Mutating a minibinder against a DUF3293 domain-containing protein

The target is a DUF3293 domain-containing protein from Acetobacteraceae.

Target sequence: MAAIMPPTPAVARAYRLSTYHAPGLPVVRIGHRPSWRGVVPQGDVVLLSAYNPGGRRRPDGWNRRMMRRLASALAGLPHVLGEGRLGRWSEPLYAVRMPLARGIVLARRFRQNAVVVLHGNRPARLVYLA

Starting binder sequence: MFEELLRRFREEDYEKMPPPMREQVRAYRRLQAAVERGESLESRAQDLGALVTALARLFPGRSDEEYEALLVGFLRAAFPEQYAEFRRASR

Co-folded model of the target and the binder:
């Protein structure tokens, strides 16, 4: 029970099975150390989406609008578009170089249940807000 | 600034506080109890989110950067030892 609040068993399994992908990042799995190629980033890297707030499915057009609003909020921060994958399902996200505190502010604003945090060679962590 | 807010949390009548301040006090007290149990601030992200919600209601119309600064300032004042662990960003 490391640094995150436990979700329900089903949600916890879904997060364990998920993988996270973005240009310049290794494949990320919760609880596993990222296999960085080259320079390990200083500070936190936060994986954050604006899709389907609260885990409730929204229409694609609405989700794309929210992602544009998130991108606008990230305009001063280094970020790249990526995705989370689970089986055949995927969902867009941003990988953002920003402190976890900023990630919590943004996740709260966009009503997201969780963010993923990378820091150096530490295992990737799920930070659950819901 | 936050030292005065924490004094108000301890000394003022909770029932007479405005609703957003009561929300902040509740989140603060949950964090306080968790820290007393040895939990990290990061493990209480739900409570940190509640603090941000309360701060947004107490100080509306601020930027994301400003709310980050408010959250960090509060945590540094209220939980200085645990804040050091929370802010492990390298320089």

Every structure and every verdict on binding here comes from prediction, and none has been measured.

The first variant carries Glu65→Ala in binder helix 4, and predicted affinity is about unchanged. Glutamate rests against target Arg102, whereas alanine hardly reaches it. That contact appears to contribute little, and the starting design remains the parent, the best design so far and the one on which the next mutations are made.

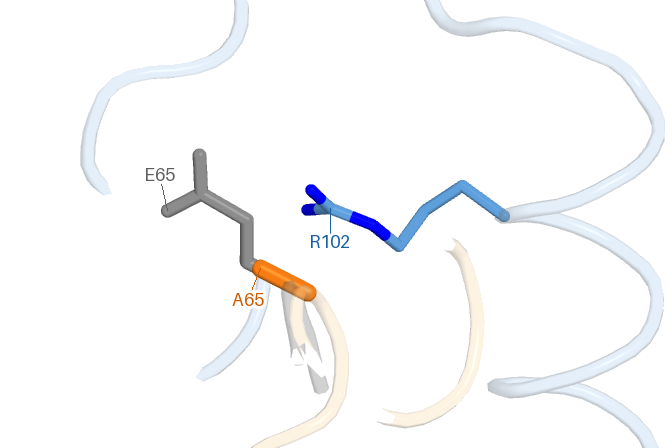
Binder Glu65→Ala beside target Arg102, with the old side chain in gray, the new one in orange and the target in blue. Each close-up shows one of several predicted models, with close polar atoms joined by dashes; the discussion ignores those that don't recur across predictions.

With Gln46→Ala, Thr53→Ser and Glu68→Phe together, predicted affinity falls steeply. In the parent's helix 3, Gln46 lies against target Leu129 and Ala130, and Thr53 hydrogen-bonds to target Arg108. Binder Glu68, in helix 4, touches target Ala101 and forms a salt bridge with Arg102. The variant cannot be placed reliably on the target. Losing the charge pair is a plausible cause, but the mutations cannot be separated here.

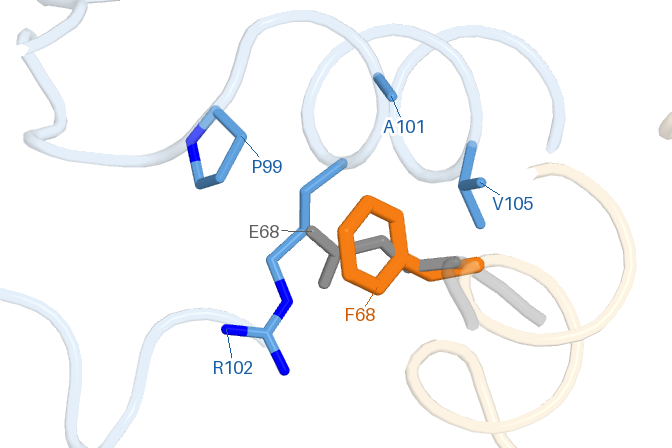
Binder Glu68→Phe with target Pro99, Ala101, Arg102 and Val105.

A variant combining Leu71→Arg, Phe86→Thr and Arg88→Val underperforms badly in silico. The parent's Leu71 (helix 4) and Phe86 (helix 5) both meet target Ala101, while its Arg88 only grazes target His119. No dependable binding mode emerges, perhaps because charged and polar groups replace the hydrophobic cover over that alanine.

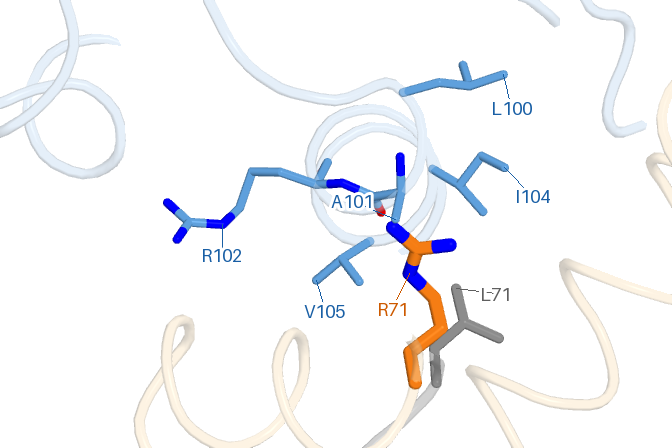
Binder Leu71→Arg, overlaid on the parent's pose, with target Leu100, Ala101, Arg102, Ile104 and Val105.

Gln46→Glu, Gly49→Ala and Asp64→Glu bring a large decrease in predicted affinity. The parent's Asp64, in helix 4, touches target Leu106 and pairs with Arg109, and its Gly49 sits just within reach of target Ile104, Arg108 and Leu129. A longer acid, an added methyl group or a new charge near the target's C-terminus could each upset the fit, but the modelled complex is too uncertain to say which.

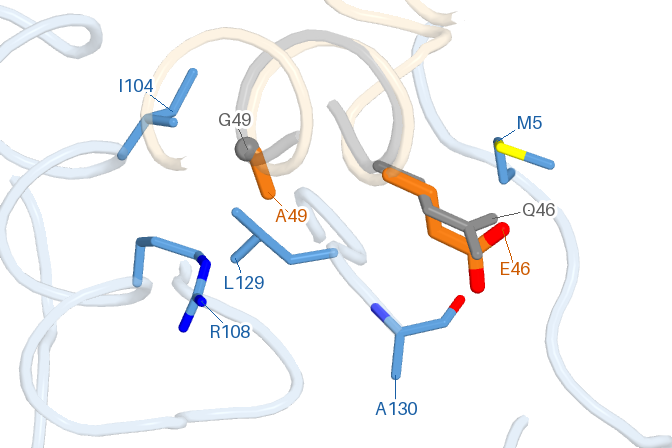
Binder Gln46→Glu and Gly49→Ala, overlaid on the parent's pose, with target Met5, Ile104, Arg108, Leu129 and Ala130.

Next come Ala45→Gln, Asp64→Asn and Glu68→Asp, and predicted affinity falls sharply. These mutations put a larger polar group where binder Ala45 meets target Val127, neutralize the partner of target Arg109 and shorten the partner of target Arg102. Any of them might explain why the binder finds no convincing position.

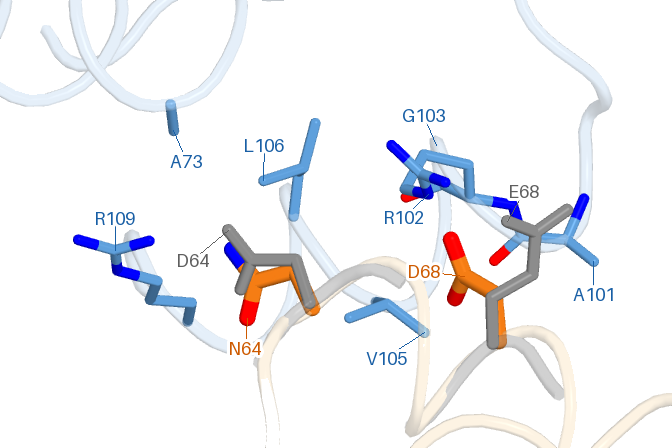
Binder Asp64→Asn and Glu68→Asp, overlaid on the parent's pose, with target residues including Ala101, Arg102, Leu106 and Arg109.

Ala45→Leu, alone in helix 3, underperforms the parent by a wide margin in silico. Leucine keeps the contact with target Val127 and adds Leu100, but neighboring binder Gln46 loses target Leu129. The extra bulk probably shifts how the helix sits, so an added hydrophobic contact need not be a gain.

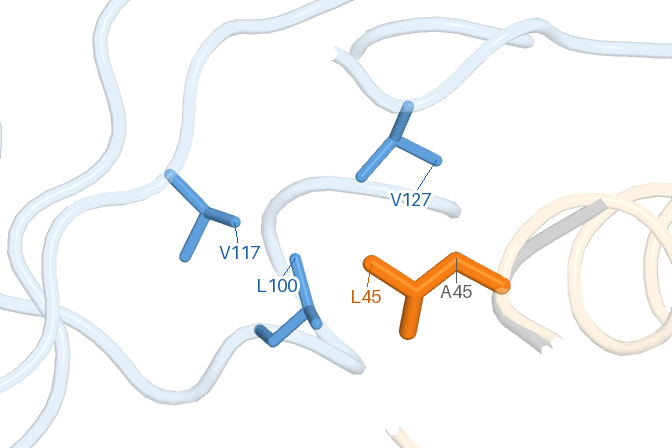
Binder Ala45→Leu, with the parent overlaid on the new pose, near target Leu100, Val117 and Val127.

The loop mutation Ser43→Thr leaves predicted affinity essentially level. Serine touches target Ala3, while threonine makes no lasting contact with the target, which suggests that this interaction is dispensable. The parent keeps its serine.

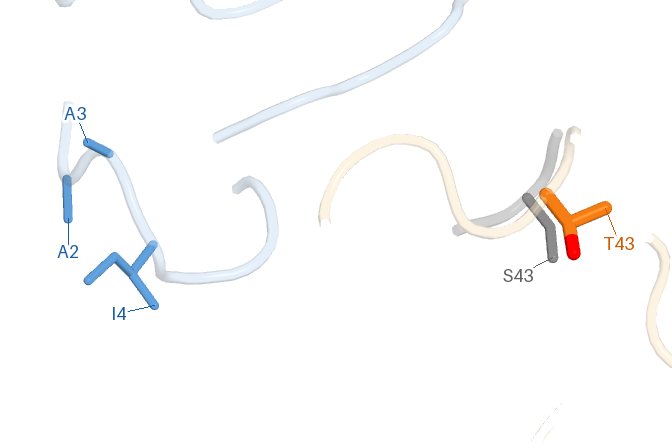
Binder Ser43→Thr with target Ala2, Ala3 and Ile4.

When Glu68→Asp is made by itself, predicted affinity decreases greatly. Aspartate retains the charge but is one methylene shorter, and the binder no longer has a well-defined placement. Glutamate's reach seems necessary to pair with target Arg102 while lying against Ala101. This mutation could by itself account for the loss in the earlier triple variant that contained it.

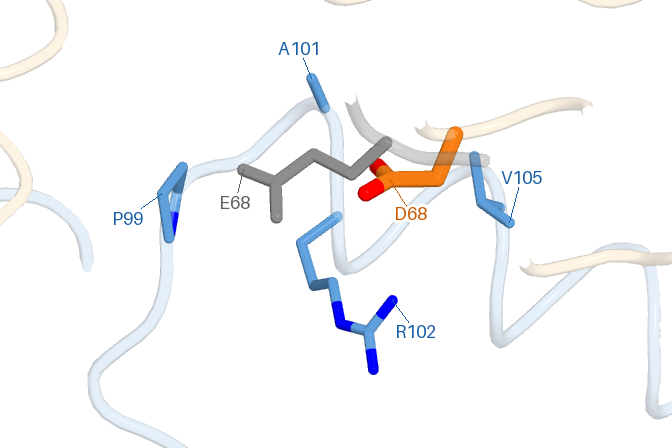
Binder Glu68→Asp with target Pro99, Ala101, Arg102 and Val105.

Glu42→Phe, in a binder loop, makes predicted affinity fall far below the parent's. Glutamate touches target Ala3 and Leu100 and forms a salt bridge with Arg125 on a target strand. The ring still meets Leu100 and Arg125 but offers no opposite charge, and binder Leu48 loses target Ile104. Bulk appears to be a poor substitute for the ion pair.

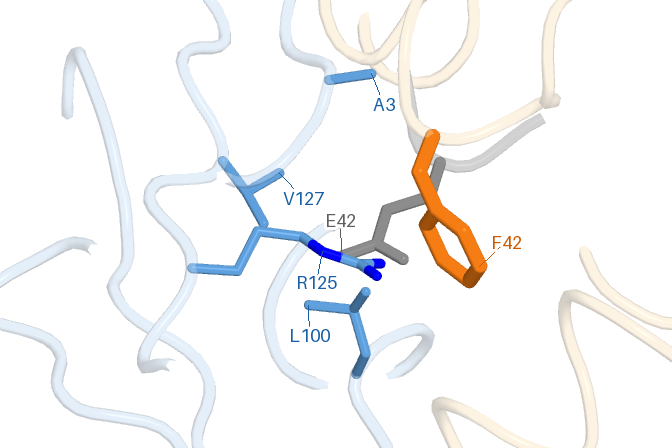
Binder Glu42→Phe with target Ala3, Leu100, Arg125 and Val127.

The Ser43→Leu variant underperforms in silico. Leucine gives up target Ala3 and only brushes Arg125. Since threonine also lost Ala3 and paid no price, the likelier problem is a larger hydrophobic side chain in this loop, though the contacts do not settle it.

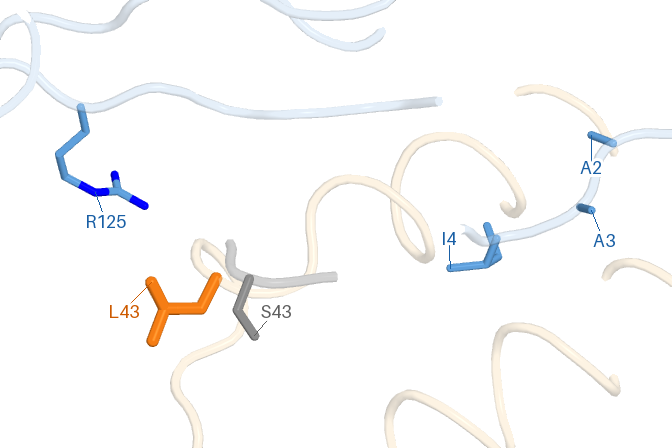
Binder Ser43→Leu with target Ala2, Ala3, Ile4 and Arg125.

Combining Glu42→Phe, Gln46→Glu and Ala89→Asp decreases predicted affinity severely. The parent's Ala89, in helix 5, scarcely reaches target His119, and the variant yields no trustworthy complex to inspect. Phe42 was already costly alone, so the result says little about either new acid.

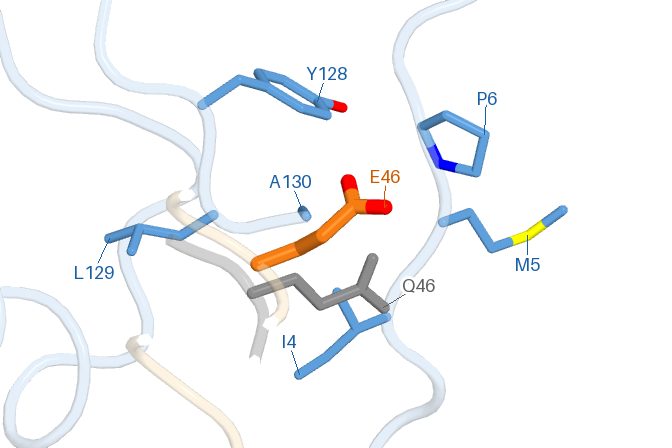
Binder Gln46→Glu with target Ile4, Met5, Pro6, Tyr128, Leu129 and Ala130.

Glu65→Gln performs on a par with the parent in silico and is not kept. Glutamine lies against target Arg102 as glutamate does. Together with the alanine variant, this suggests that binder position 65 needs no negative charge, despite the nearby arginine.

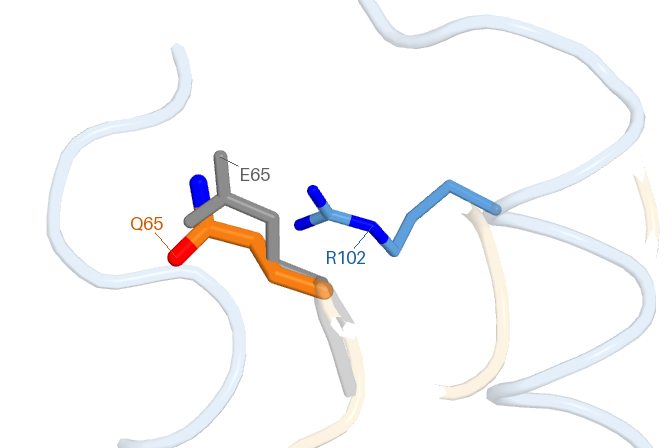
Binder Glu65→Gln with target Arg102.

With Ser90→His, in the binder's C-terminal loop, predicted affinity rises. Serine only skims target Gly43 and His119, whereas histidine hydrogen-bonds to target Asp44 and nestles against Asp44, Leu100 and Val117. Its ring offers both polar nitrogens and a flat face, which seems to suit this partly acidic, partly hydrophobic patch. This variant becomes the parent.

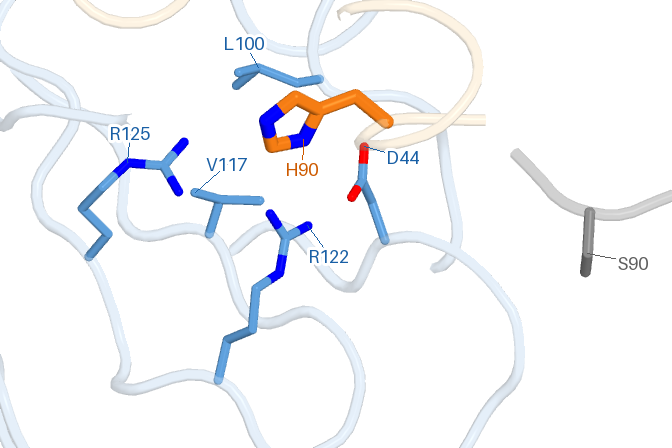
Binder Ser90→His, with the earlier binder overlaid on the new pose, near target Asp44, Leu100, Val117, Arg122 and Arg125.

On this new parent, Leu71→Glu causes a steep fall in predicted affinity. Leucine covers target Ala101, and with glutamate the binder's placement becomes uncertain. Burying a carboxylate against a methyl group would strip away its water without supplying a partner, a likely reason for the loss.

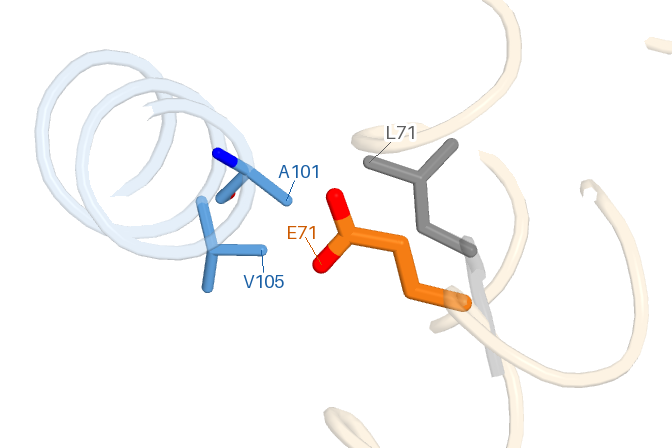
Binder Leu71→Glu, overlaid on the parent's pose, with target Ala101 and Val105.

Glu65→Ile outperforms the parent in silico. Isoleucine rests on target Arg102 just as glutamate did, and the new contacts appear elsewhere: binder Arg26 meets target Met1, while binder Gln46 touches target Ile4 and hydrogen-bonds to the backbone of Met5. The binder may settle slightly differently, but the local contact does not explain the gain. Ile65 joins His90 in the parent.

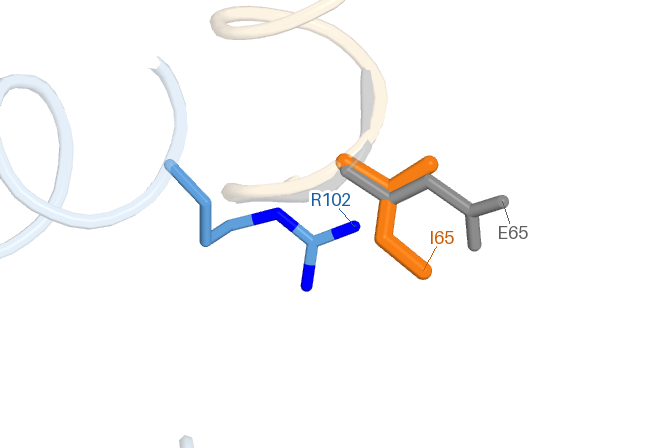
Binder Glu65→Ile with target Arg102.

After His90→Arg, predicted affinity decreases sharply. Arginine forms a salt bridge with target Asp44, but gives up Leu100 and Val117 and brings its positive charge close to target Arg122 and Arg125. The binder also loses its contact with target Met1 and its hydrogen bonds to target Met5 and Arg108. Repulsion and lost packing probably outweigh the new ion pair.

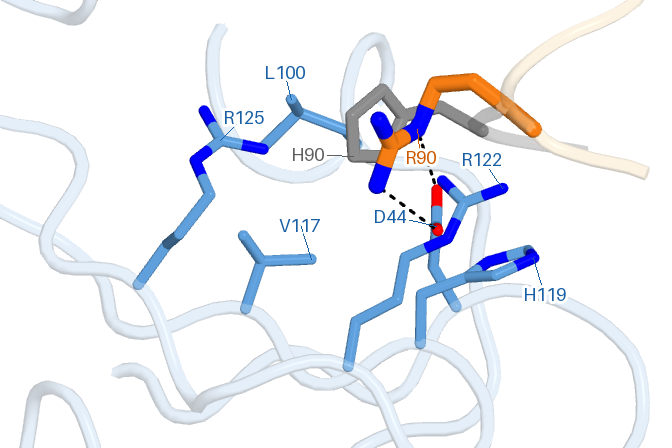
Binder His90→Arg with target Asp44, Leu100, Val117, His119, Arg122 and Arg125.

Ala89→Gln makes no appreciable difference to predicted affinity. In the current parent, the backbone of residue 89 hydrogen-bonds to target His119 and Arg122. Glutamine preserves those bonds and adds packing against Arg122, to no evident benefit, so it is not carried forward.

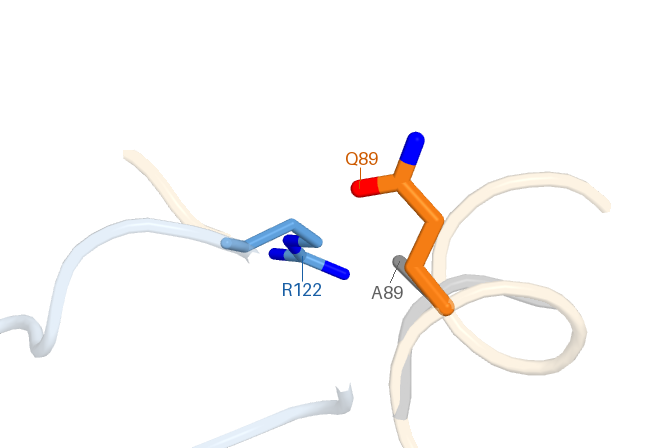
Binder Ala89→Gln with target Arg122.

Leu5→Met, Ile65→Ala and Ala89→Arg are made together, and predicted affinity increases. Binder residue 5, in helix 1, has no persistent target contact in either form, and Ala65 nearly lets go of target Arg102. Binder Arg89 keeps the backbone hydrogen bonds and lies against target Arg122, while binder Gln46 trades target Tyr128 for Ala130. Arginines can stack despite their like charges, but glutamine also packed here without benefit, so no single mutation can take the credit. All three pass into the parent.

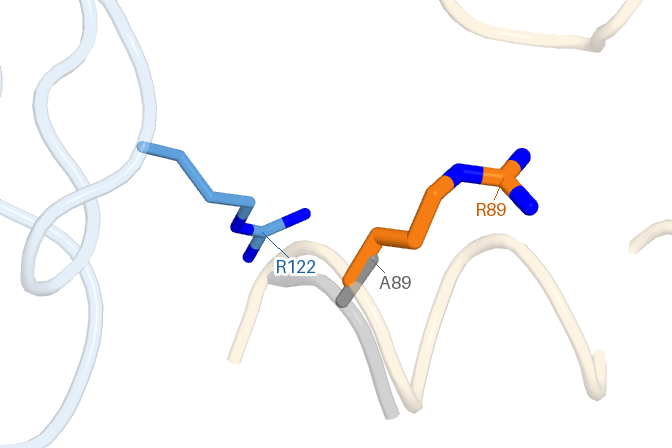
Binder Ala89→Arg with target Arg122.

A variant with Arg44→Met, Arg89→Glu and His90→Ile strongly underperforms in silico. Binder loop residue 44 loses a faint contact with target Ile4. Glu89 forms salt bridges with target Arg122 and Arg125 in place of the backbone hydrogen bonds. Ile90 leaves target Asp44, Leu100 and Val117 for a backbone bond with Ala101, and binder Arg91 loses its main-chain pairing with target Asp44. The binder's tail appears to have shifted, and contacts gained elsewhere with target Leu100, Ala101 and Tyr128 do not compensate. The parent stands.

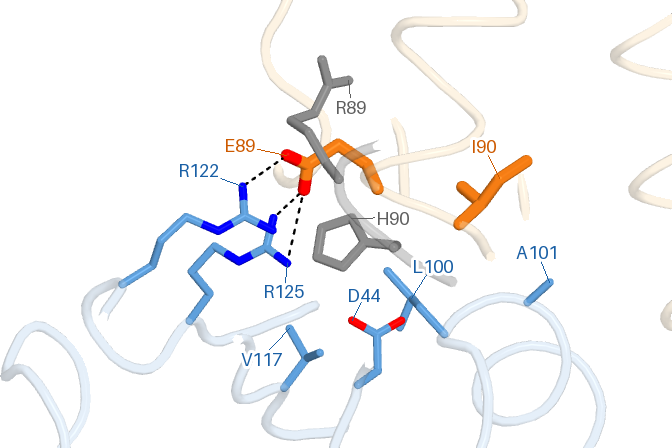
Binder His90→Ile and Arg89→Glu with target Asp44, Leu100, Ala101, Val117, Arg122 and Arg125.

The best design overall therefore differs from the start by Leu5→Met, Glu65→Ala, Ala89→Arg and Ser90→His. It far outperforms the starting design in silico, and its interface is predicted with confidence.

Final binder sequence: MFEEMLRRFREEDYEKMPPPMREQVRAYRRLQAAVERGESLESRAQDLGALVTALARLFPGRSDAEYEALLVGFLRAAFPEQYAEFRRRHR

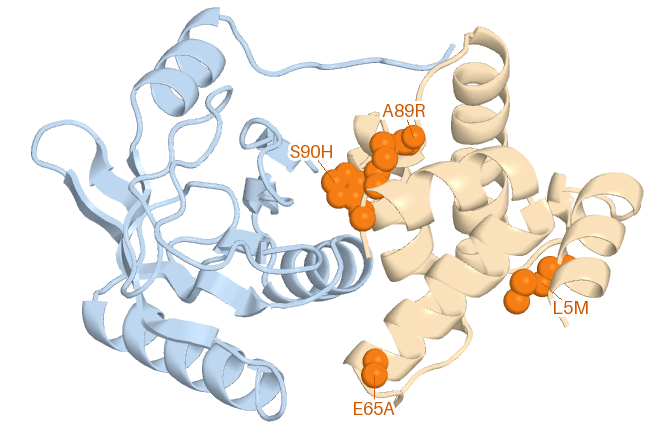
The whole final complex, with the target in pale blue, the binder in pale orange and the side chains that differ from the start as orange spheres.

Against this target, the predictions favor a binder that covers the helix running from Leu100 to Arg109 with hydrophobic side chains and meets the surrounding arginines with acids. Binder Leu48, Val52, Tyr67 and Phe86 supply the cover, and Thr53 hydrogen-bonds to target Arg108. Binder Glu42, Asp64 and Glu68 pair with target Arg125, Arg109 and Arg102, respectively, while binder Gln46 rests on the target's C-terminus. Single mutations support keeping glutamate at 42 and 68, a small residue at 45 and a hydrophobic one at 71; the case for the others rests on modelled contacts and combined mutations.

At the binder's tail, the predictions favor histidine at 90, bonded to target Asp44 and packed against Leu100 and Val117, with the backbones of binder residues 89 and 91 making their own hydrogen bonds. Binder position 65 accepts varied side chains, and 89 accommodates alanine, glutamine or arginine. The predictions disfavor a shorter acid at 68, an aromatic ring at 42, leucine at 43 or 45, an acid at 71 and arginine at 90, and they give no reason to trade the tail's fit for extra salt bridges.